The target was an HK97 gp10 family phage protein.

Target sequence: MIEMSFKGDFDTSKWLQRVKDQNLRSVLGDAASRGLAALQSATPTKTGKTASSWAYKTVKTSRGIKIVWYNTHVVDGVPIAIILQYGHGTRQGGYVKGQDYINPAMRPIFKEIDEMVRKALE

Starting minibinder sequence: QPSRRHVRMMPHIFIVRKRGREFLVVVFLVLVEEEDDLATEAEMLREMREAAEEVAAEPAERMEEAEAQ

Computed backbone of the complex, before any changes:
Amino acid sequence: MIEMSFKGDFDTSKWLQRVKDQNLRSVLGDAASRGLAALQSATPTKTGKTASSWAYKTVKTSRGIKIVWYNTHVVDGVPIAIILQYGHGTRQGGYVKGQDYINPAMRPIFKEIDEMVRKALE
Amino acid sequence: QPSRRHVRMMPHIFIVRKRGREFLVVVFLVLVEEEDDLATEAEMLREMREAAEEVAAEPAERMEEAEAQ
Repeated sequence: MIEMSFKGDFDTSKWLQRVKDQNLRSVLGDAASRGLAALQSATPTKTGKTASSWAYKTVKTSRGIKIVWYNTHVVDGVPIAIILQYGHGTRQGGYVKGQDYINPAMRPIFKEIDEMVRKALE
Repeated sequence: QPSRRHVRMMPHIFIVRKRGREFLVVVFLVLVEEEDDLATEAEMLREMREAAEEVAAEPAERMEEAEAQ
């Protein structure tokens, strides 16, 4: 379980309903696009289809904003992005080890978002 | 006059299963909270899982890739 907590002071509790809310959405949209590119570049794949199947969505919530990146690429019932990350069993009883490609790709992106969000909310 | 608030950010990776298909979803949550009304970790994870399940529930599963062409 991963958690990053940051504190900041704001002038009002209604920032989501004003110009600052629109500014924050713009900043997070840029970050989402960079995260997408990072995931595409880090995906260990020879065909590029798995890498090109990353997508993102920004979701507004009552207390904030979520950025969601997801991959739906499946080959013969196998969700490729998942088995690349976590590995999979073989029919001979063995195991093919996964590679943690997501965390190293996204760690710098999360740091950039932190900086961008703090700056946008001042 | 400033009011005391916290900005909290939390990343998490989900595997969400719908209709026999599995999706890998990375969620990054940004919360703006009052100091005396902070979300618990469980509440944050629930919000992130809800977002992950929302994208998996879309029937077309067509992302308008933001003008990827």

All structures and binding outcomes described here were predicted computationally, and none was measured.

## Mutant 1: V27Y

V27, on the binder's second strand, rested against target V68. With tyrosine there, predicted binding was far weaker, and the starting design remained the current lead. The mutant could not be placed reliably on the target. A large ring probably did not fit in the middle of a strand paired so closely with the target's own.

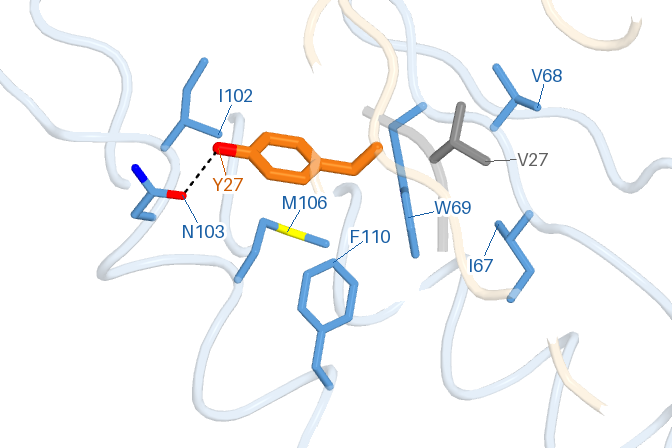
V27Y near target I67, V68 and W69, with the old side chain in gray, the new one in orange and target residues in blue. Only one of the repeated predictions is pictured each time, with dashes for its possible hydrogen bonds; some don't hold up in repeat predictions, and the text doesn't count them.

## Mutant 2: E41L

In the binder's helix, E41 touched target M1 and lay near the like charge of target E3. Leucine made the design far inferior by the score and was dropped. No dependable binding arrangement emerged. Any relief of charge repulsion was evidently not enough, perhaps because a hydrophobic side chain suited this site poorly.

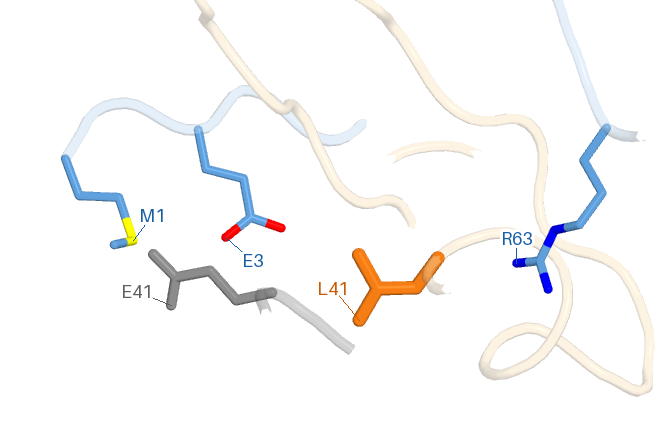
E41L, overlaid on the earlier design's pose, with target M1, E3 and R63.

## Mutant 3: F23Y

Binder F23, early in the second strand, leaned on target T72. Predicted affinity was essentially unchanged with tyrosine, so the current lead stood. The ring still met T72 and its hydroxyl found no partner, suggesting that the added group contributed little. Elsewhere, binder M9 lost target F6, and binder E58 lost its salt bridge to target K57.

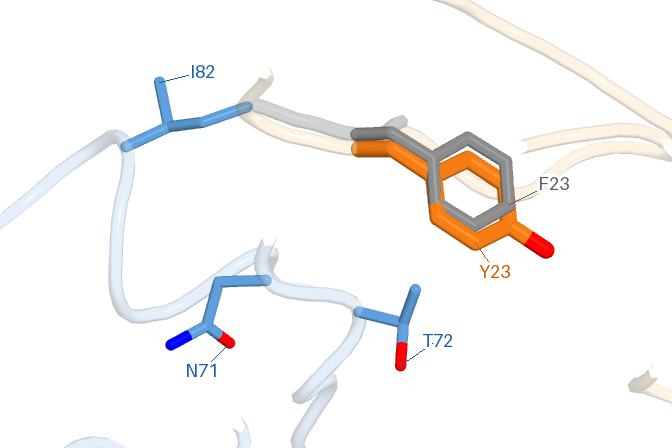
F23Y beside target N71, T72 and I82.

## Mutant 4: P11S

P11 sat in the binder's first strand, against target I2 and F110. Serine gave stronger predicted binding, and this mutant became the current lead. S11 kept the F110 contact and hydrogen-bonded to the backbone of I2, in part through its own backbone. Proline lacks an amide hydrogen to donate, so replacing it probably let the strand pair more fully with the target's N-terminus.

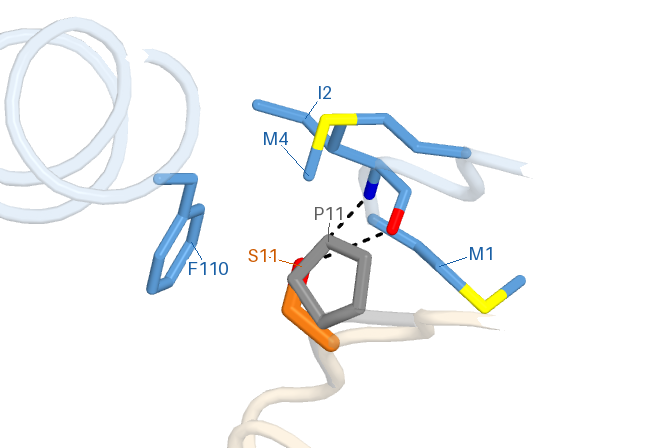
P11S with target M1, I2, M4 and F110.

## Mutant 5: E33F

Late in the second strand, binder E33 formed a salt bridge with target R63. The phenylalanine mutant was inferior by the score and was set aside. Its ring only grazed R63, so the likely cost was a charge pair surrendered for almost no packing.

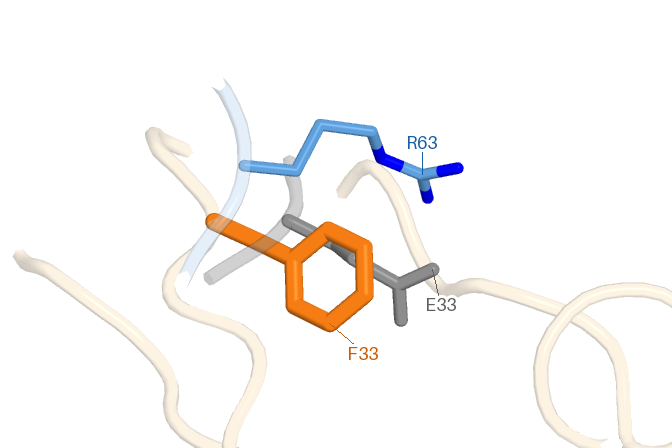
E33F next to target R63.

## Mutant 6: V32F

Binder V32 touched target T12 and W15, while its backbone hydrogen-bonded to target R63. Predicted affinity rose with phenylalanine, and the substitution joined P11S in the current lead. F32 retained those contacts and also reached target F10, L16 and L121, apparently filling a hydrophobic recess too large for valine. Binder R5 gained a hydrogen bond to the F10 backbone, while binder V7 lost L121.

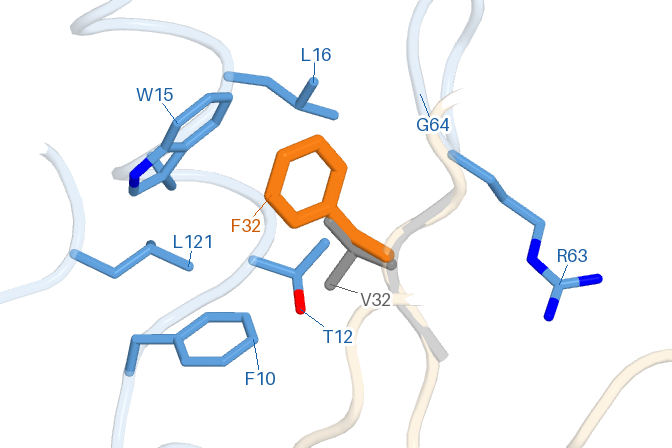
V32F among target F10, T12, W15, L16 and L121.

## Mutant 7: I13F

I13, in the binder's first strand, lay against target I102. Phenylalanine left predicted binding much weaker and was not kept. The ring touched both I102 and target N103, but binder L24 lost target W54 and binder M63 lost target T72. The rigid ring may have crowded the hydrophobic cluster that position 13 shared with L24.

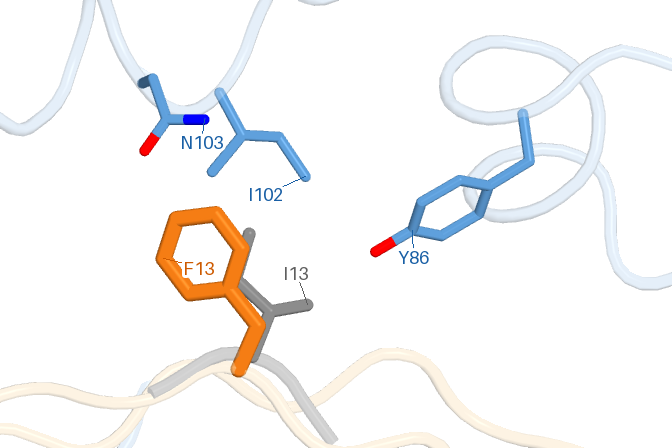
I13F with target Y86, I102 and N103.

## Mutant 8: V27I

This substitution added a single carbon to binder V27, the neighbor of target V68. Predicted affinity was lower, and valine stayed. I27 still met V68, but binder V25 lost target Y70 and binder M63 lost target T72, although binder R8 picked up target S5. Taken with the larger loss from tyrosine, this suggested little spare room at position 27.

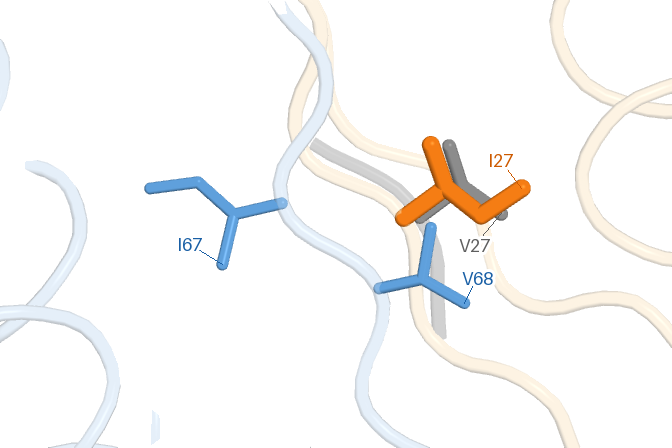
V27I beside target I67 and V68.

## Mutant 9: F23R

Arginine replaced binder F23, which had contacted target T72. The mutant was comparable by the score and was not adopted. R23 lay against target Y70 instead. Binder R5 lost hydrogen bonds to target G8 and F10 but gained contact with W15, among other shifts. Since tyrosine had also been tolerated, position 23 seemed undemanding about side-chain chemistry.

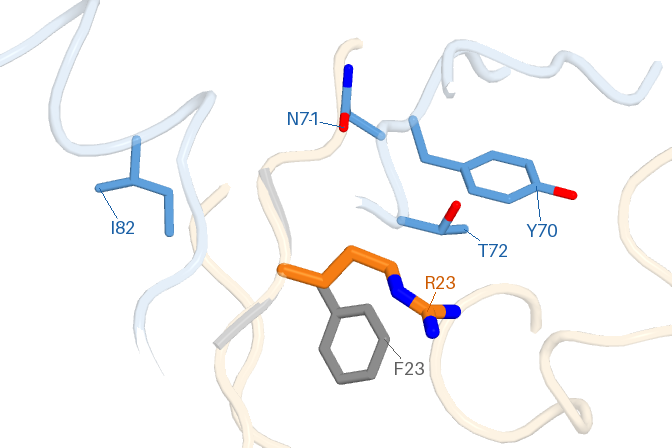
F23R with target Y70, N71 and T72.

## Mutant 10: V30I/P59A

Binder V30, in the second strand, shared a backbone hydrogen bond with target I65, while P59, in the binder's helix, had no consistent target contact. Together the substitutions strengthened predicted binding, and both entered the current lead.

I30 preserved the backbone bond and A59 now touched target Y70, although salt bridges from binder R8 to target E3 and from binder E35 to target K7 disappeared. Alanine may have regularized the helix, and isoleucine may have filled more space along the strand. Neither was tested alone, so the credit could not be divided.

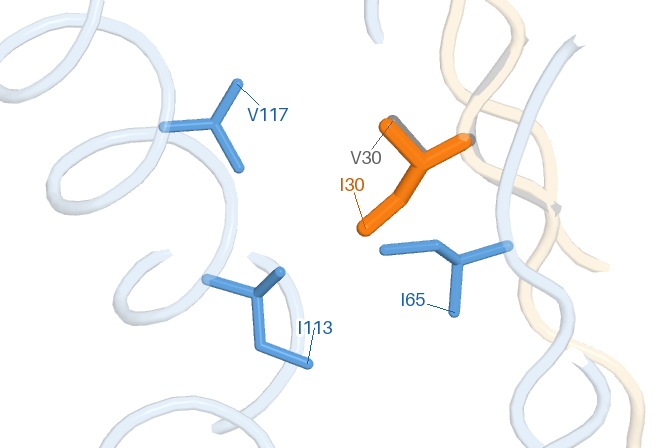
The V30I substitution with target I65, I113 and V117.

## Mutant 11: E58D

E58, on the binder's helix, was salt-bridged to target K57. Shortening it to aspartate made no real difference to predicted affinity, and glutamate was retained. D58 scarcely reached K57, which implied that this bridge contributed little.

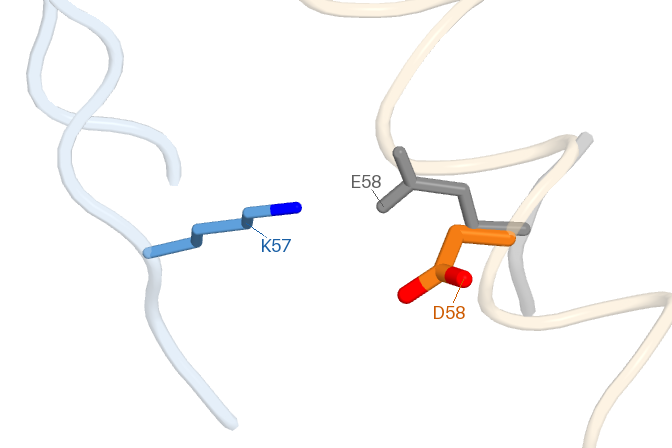
E58D near target K57.

## Mutant 12: E41S

In the current lead, binder E41 no longer held any stable contact with the target. The serine mutant was level by the score and was not taken forward. S41 only brushed target E3. The acid thus appeared dispensable, and the earlier loss may have reflected something particular to leucine, although that test used a different background.

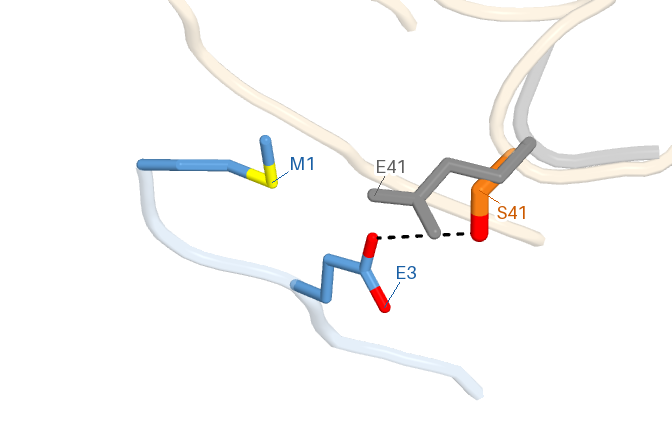
E41S with target M1 and E3.

## Mutant 13: I13L/F32Y

Binder I13 touched target I102, and binder F32 now lay against target W15, R63 and G64. Changing both left predicted binding about the same, so neither substitution was kept. L13 held I102 and added target Q85. Y32 exchanged W15 for target L16 while preserving the backbone bond to R63.

Binder L24 again lost target W54, so that loss alone was unlikely to explain the I13F result. Both sites seemed to accept a similar side chain, though opposing effects could have canceled.

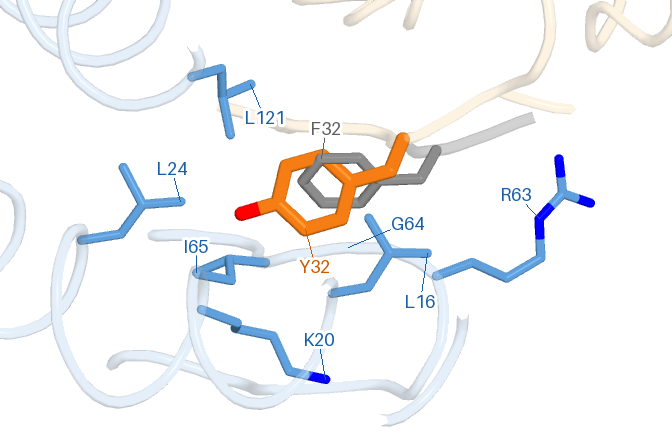
The F32Y substitution with target L16, R63, G64 and L121.

## Mutant 14: V25Y

V25, in the binder's second strand, contacted target Y70. Tyrosine neither raised nor lowered predicted affinity appreciably, and the current lead was unchanged. Y25 spanned target V68 and Y70, and binder F23 gained target V74 and P79. However, binder L24 lost its backbone bond to target N71, and binder A59 lost Y70. Broader packing may have been offset by poorer strand pairing.

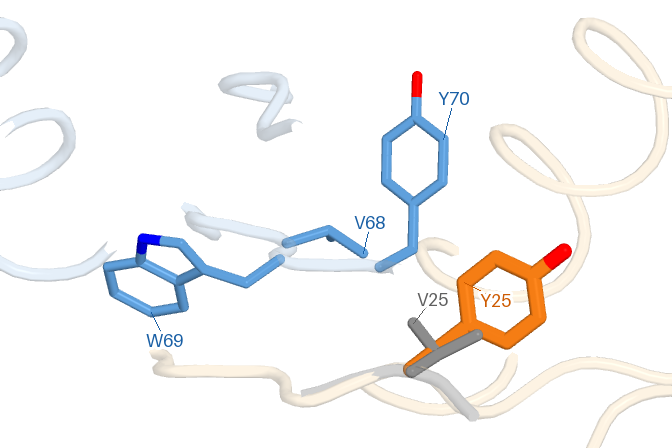
V25Y alongside target V68, W69 and Y70.

## Mutant 15: A51E

From the binder's helix, A51 touched target K66. With glutamate, predicted binding was much as before, and alanine stayed. E51 formed salt bridges with target K57 and K66 and touched target V59. The binder's N-terminus also gained contacts with target D11 and T12, but binder A59 and M63 lost target Y70 and T72. The charge pairs may have repaid only the cost of desolvating them and disturbing the helix.

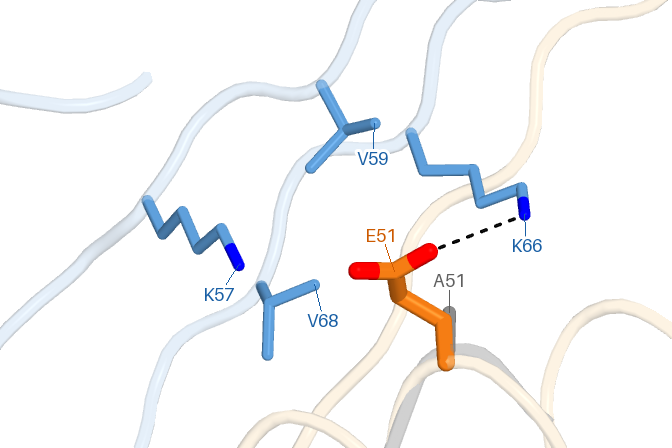
A51E with target K57, V59 and K66.

## Mutant 16: R8S/E33D

Binder R8, in the first strand, had no lasting target contact at this stage, whereas binder E33 paired with target R63. The double mutant was indistinguishable from the current lead by the score and was not adopted. S8 was likewise unengaged, and D33 kept the salt bridge. Alongside E33F, this suggested that charge mattered more than length at position 33.

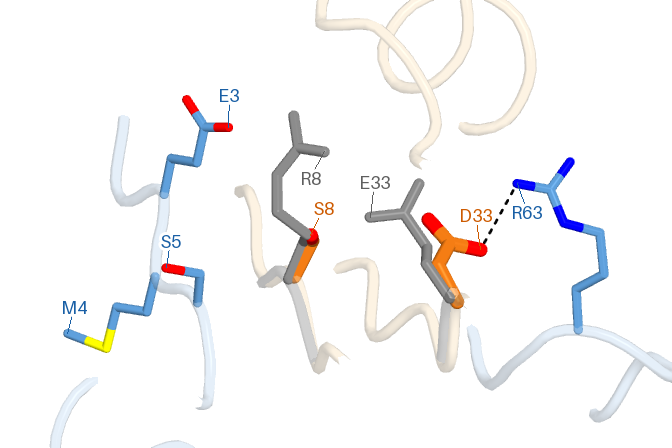
R8S/E33D with target E3, S5 and R63.

## Mutant 17: M9A/F28L

Binder M9 touched target F6, D114 and V117. Binder F28 lay against target W69, F110 and I113, with a backbone bond to I67. Predicted affinity held steady when both were made smaller, and the current lead remained. A9 touched only target M4, while L28 kept the phenylalanine's contacts and added packing against I67. Leucine apparently covered the same hydrophobic patch, but the contacts did not explain why methionine was so little missed.

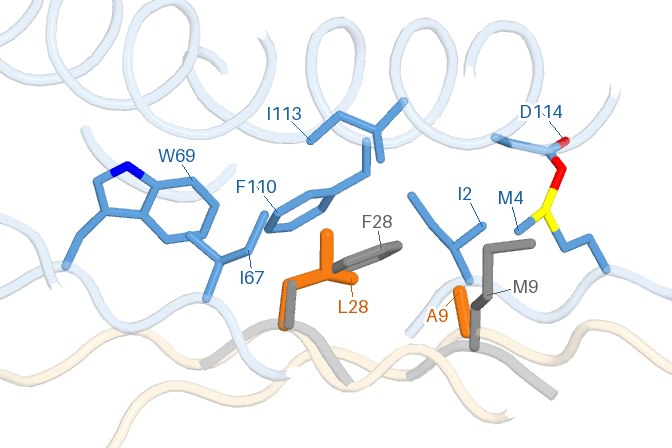
M9A/F28L with target M4, I67, W69, F110 and I113.

## Mutant 18: V7L

V7, in the binder's first strand, rested on target F10. Leucine brought no clear change in predicted binding and was not retained. L7 lay against target F6 and V117 instead and made a backbone hydrogen bond to F6. It seemed to trade one hydrophobic contact surface for another of similar value.

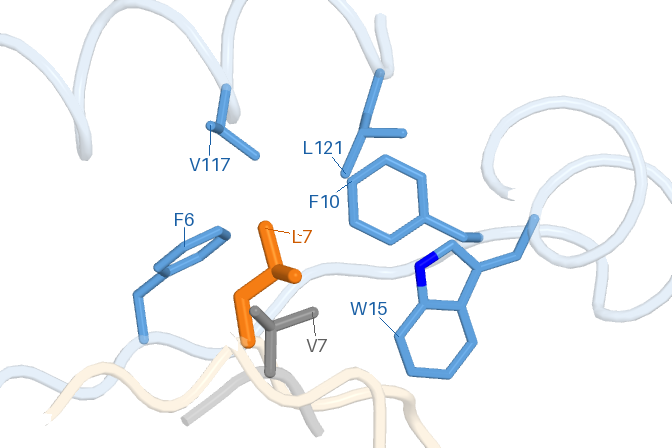
V7L among target F6, F10 and V117.

## Mutant 19: R5P/H6A

Near the binder's N-terminus, R5 touched target T12 and H6 made only glancing contact with target F10. The mutant was on a par with the current lead by the score, and neither substitution was carried forward. P5 settled against target W15, which A6 just reached. Tolerance of proline suggested that this end of the strand did not depend on regular backbone pairing.

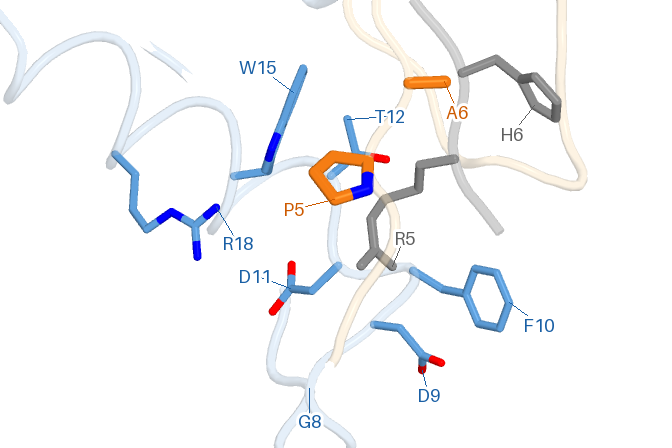
R5P/H6A with target F10, T12 and W15.

## The resulting design

The best design was mutant 10, carrying P11S/V30I/V32F/P59A. Its predicted binding was far stronger than that of the starting design, and its interface was modelled with confidence.

Final sequence: QPSRRHVRMMSHIFIVRKRGREFLVVVFLILFEEEDDLATEAEMLREMREAAEEVAAEAAERMEEAEAQ

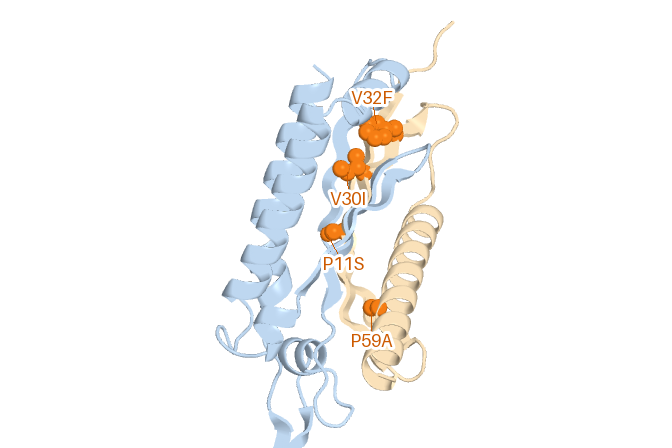
The whole final complex, with the target in pale blue, the binder in pale orange and side chains that differ from the start as orange spheres.

## What this target wants

The predictions favored a binder strand paired along target R63 to N71, with backbone hydrogen bonds from binder positions 24, 26, 28, 30 and 32. Hydrophobic side chains accompanied this pairing: L24 against target W54, A81, I82 and I102, V26 against W69, and phenylalanine or leucine at 28 against W69, F110 and I113. Position 32 favored an aromatic ring near target W15, position 33 an acid facing target R63, and position 27 a compact valine against target V68.

On the first strand, the predictions favored aliphatic residues at 13 and retained I15 against target I82 and Y86. Serine was preferred to proline at 11, although its hydrogen bonds to target I2 did not persist in the final model. Isoleucine at 30 and alanine at 59 were favored as a pair.

The changes to avoid, according to the predictions, were extra bulk at 27, phenylalanine at 13 or 33, and leucine at 41. Adding or removing salt bridges from the binder's helix made little predicted difference, as did the substitutions tried at positions 5 to 9, 23 and 25.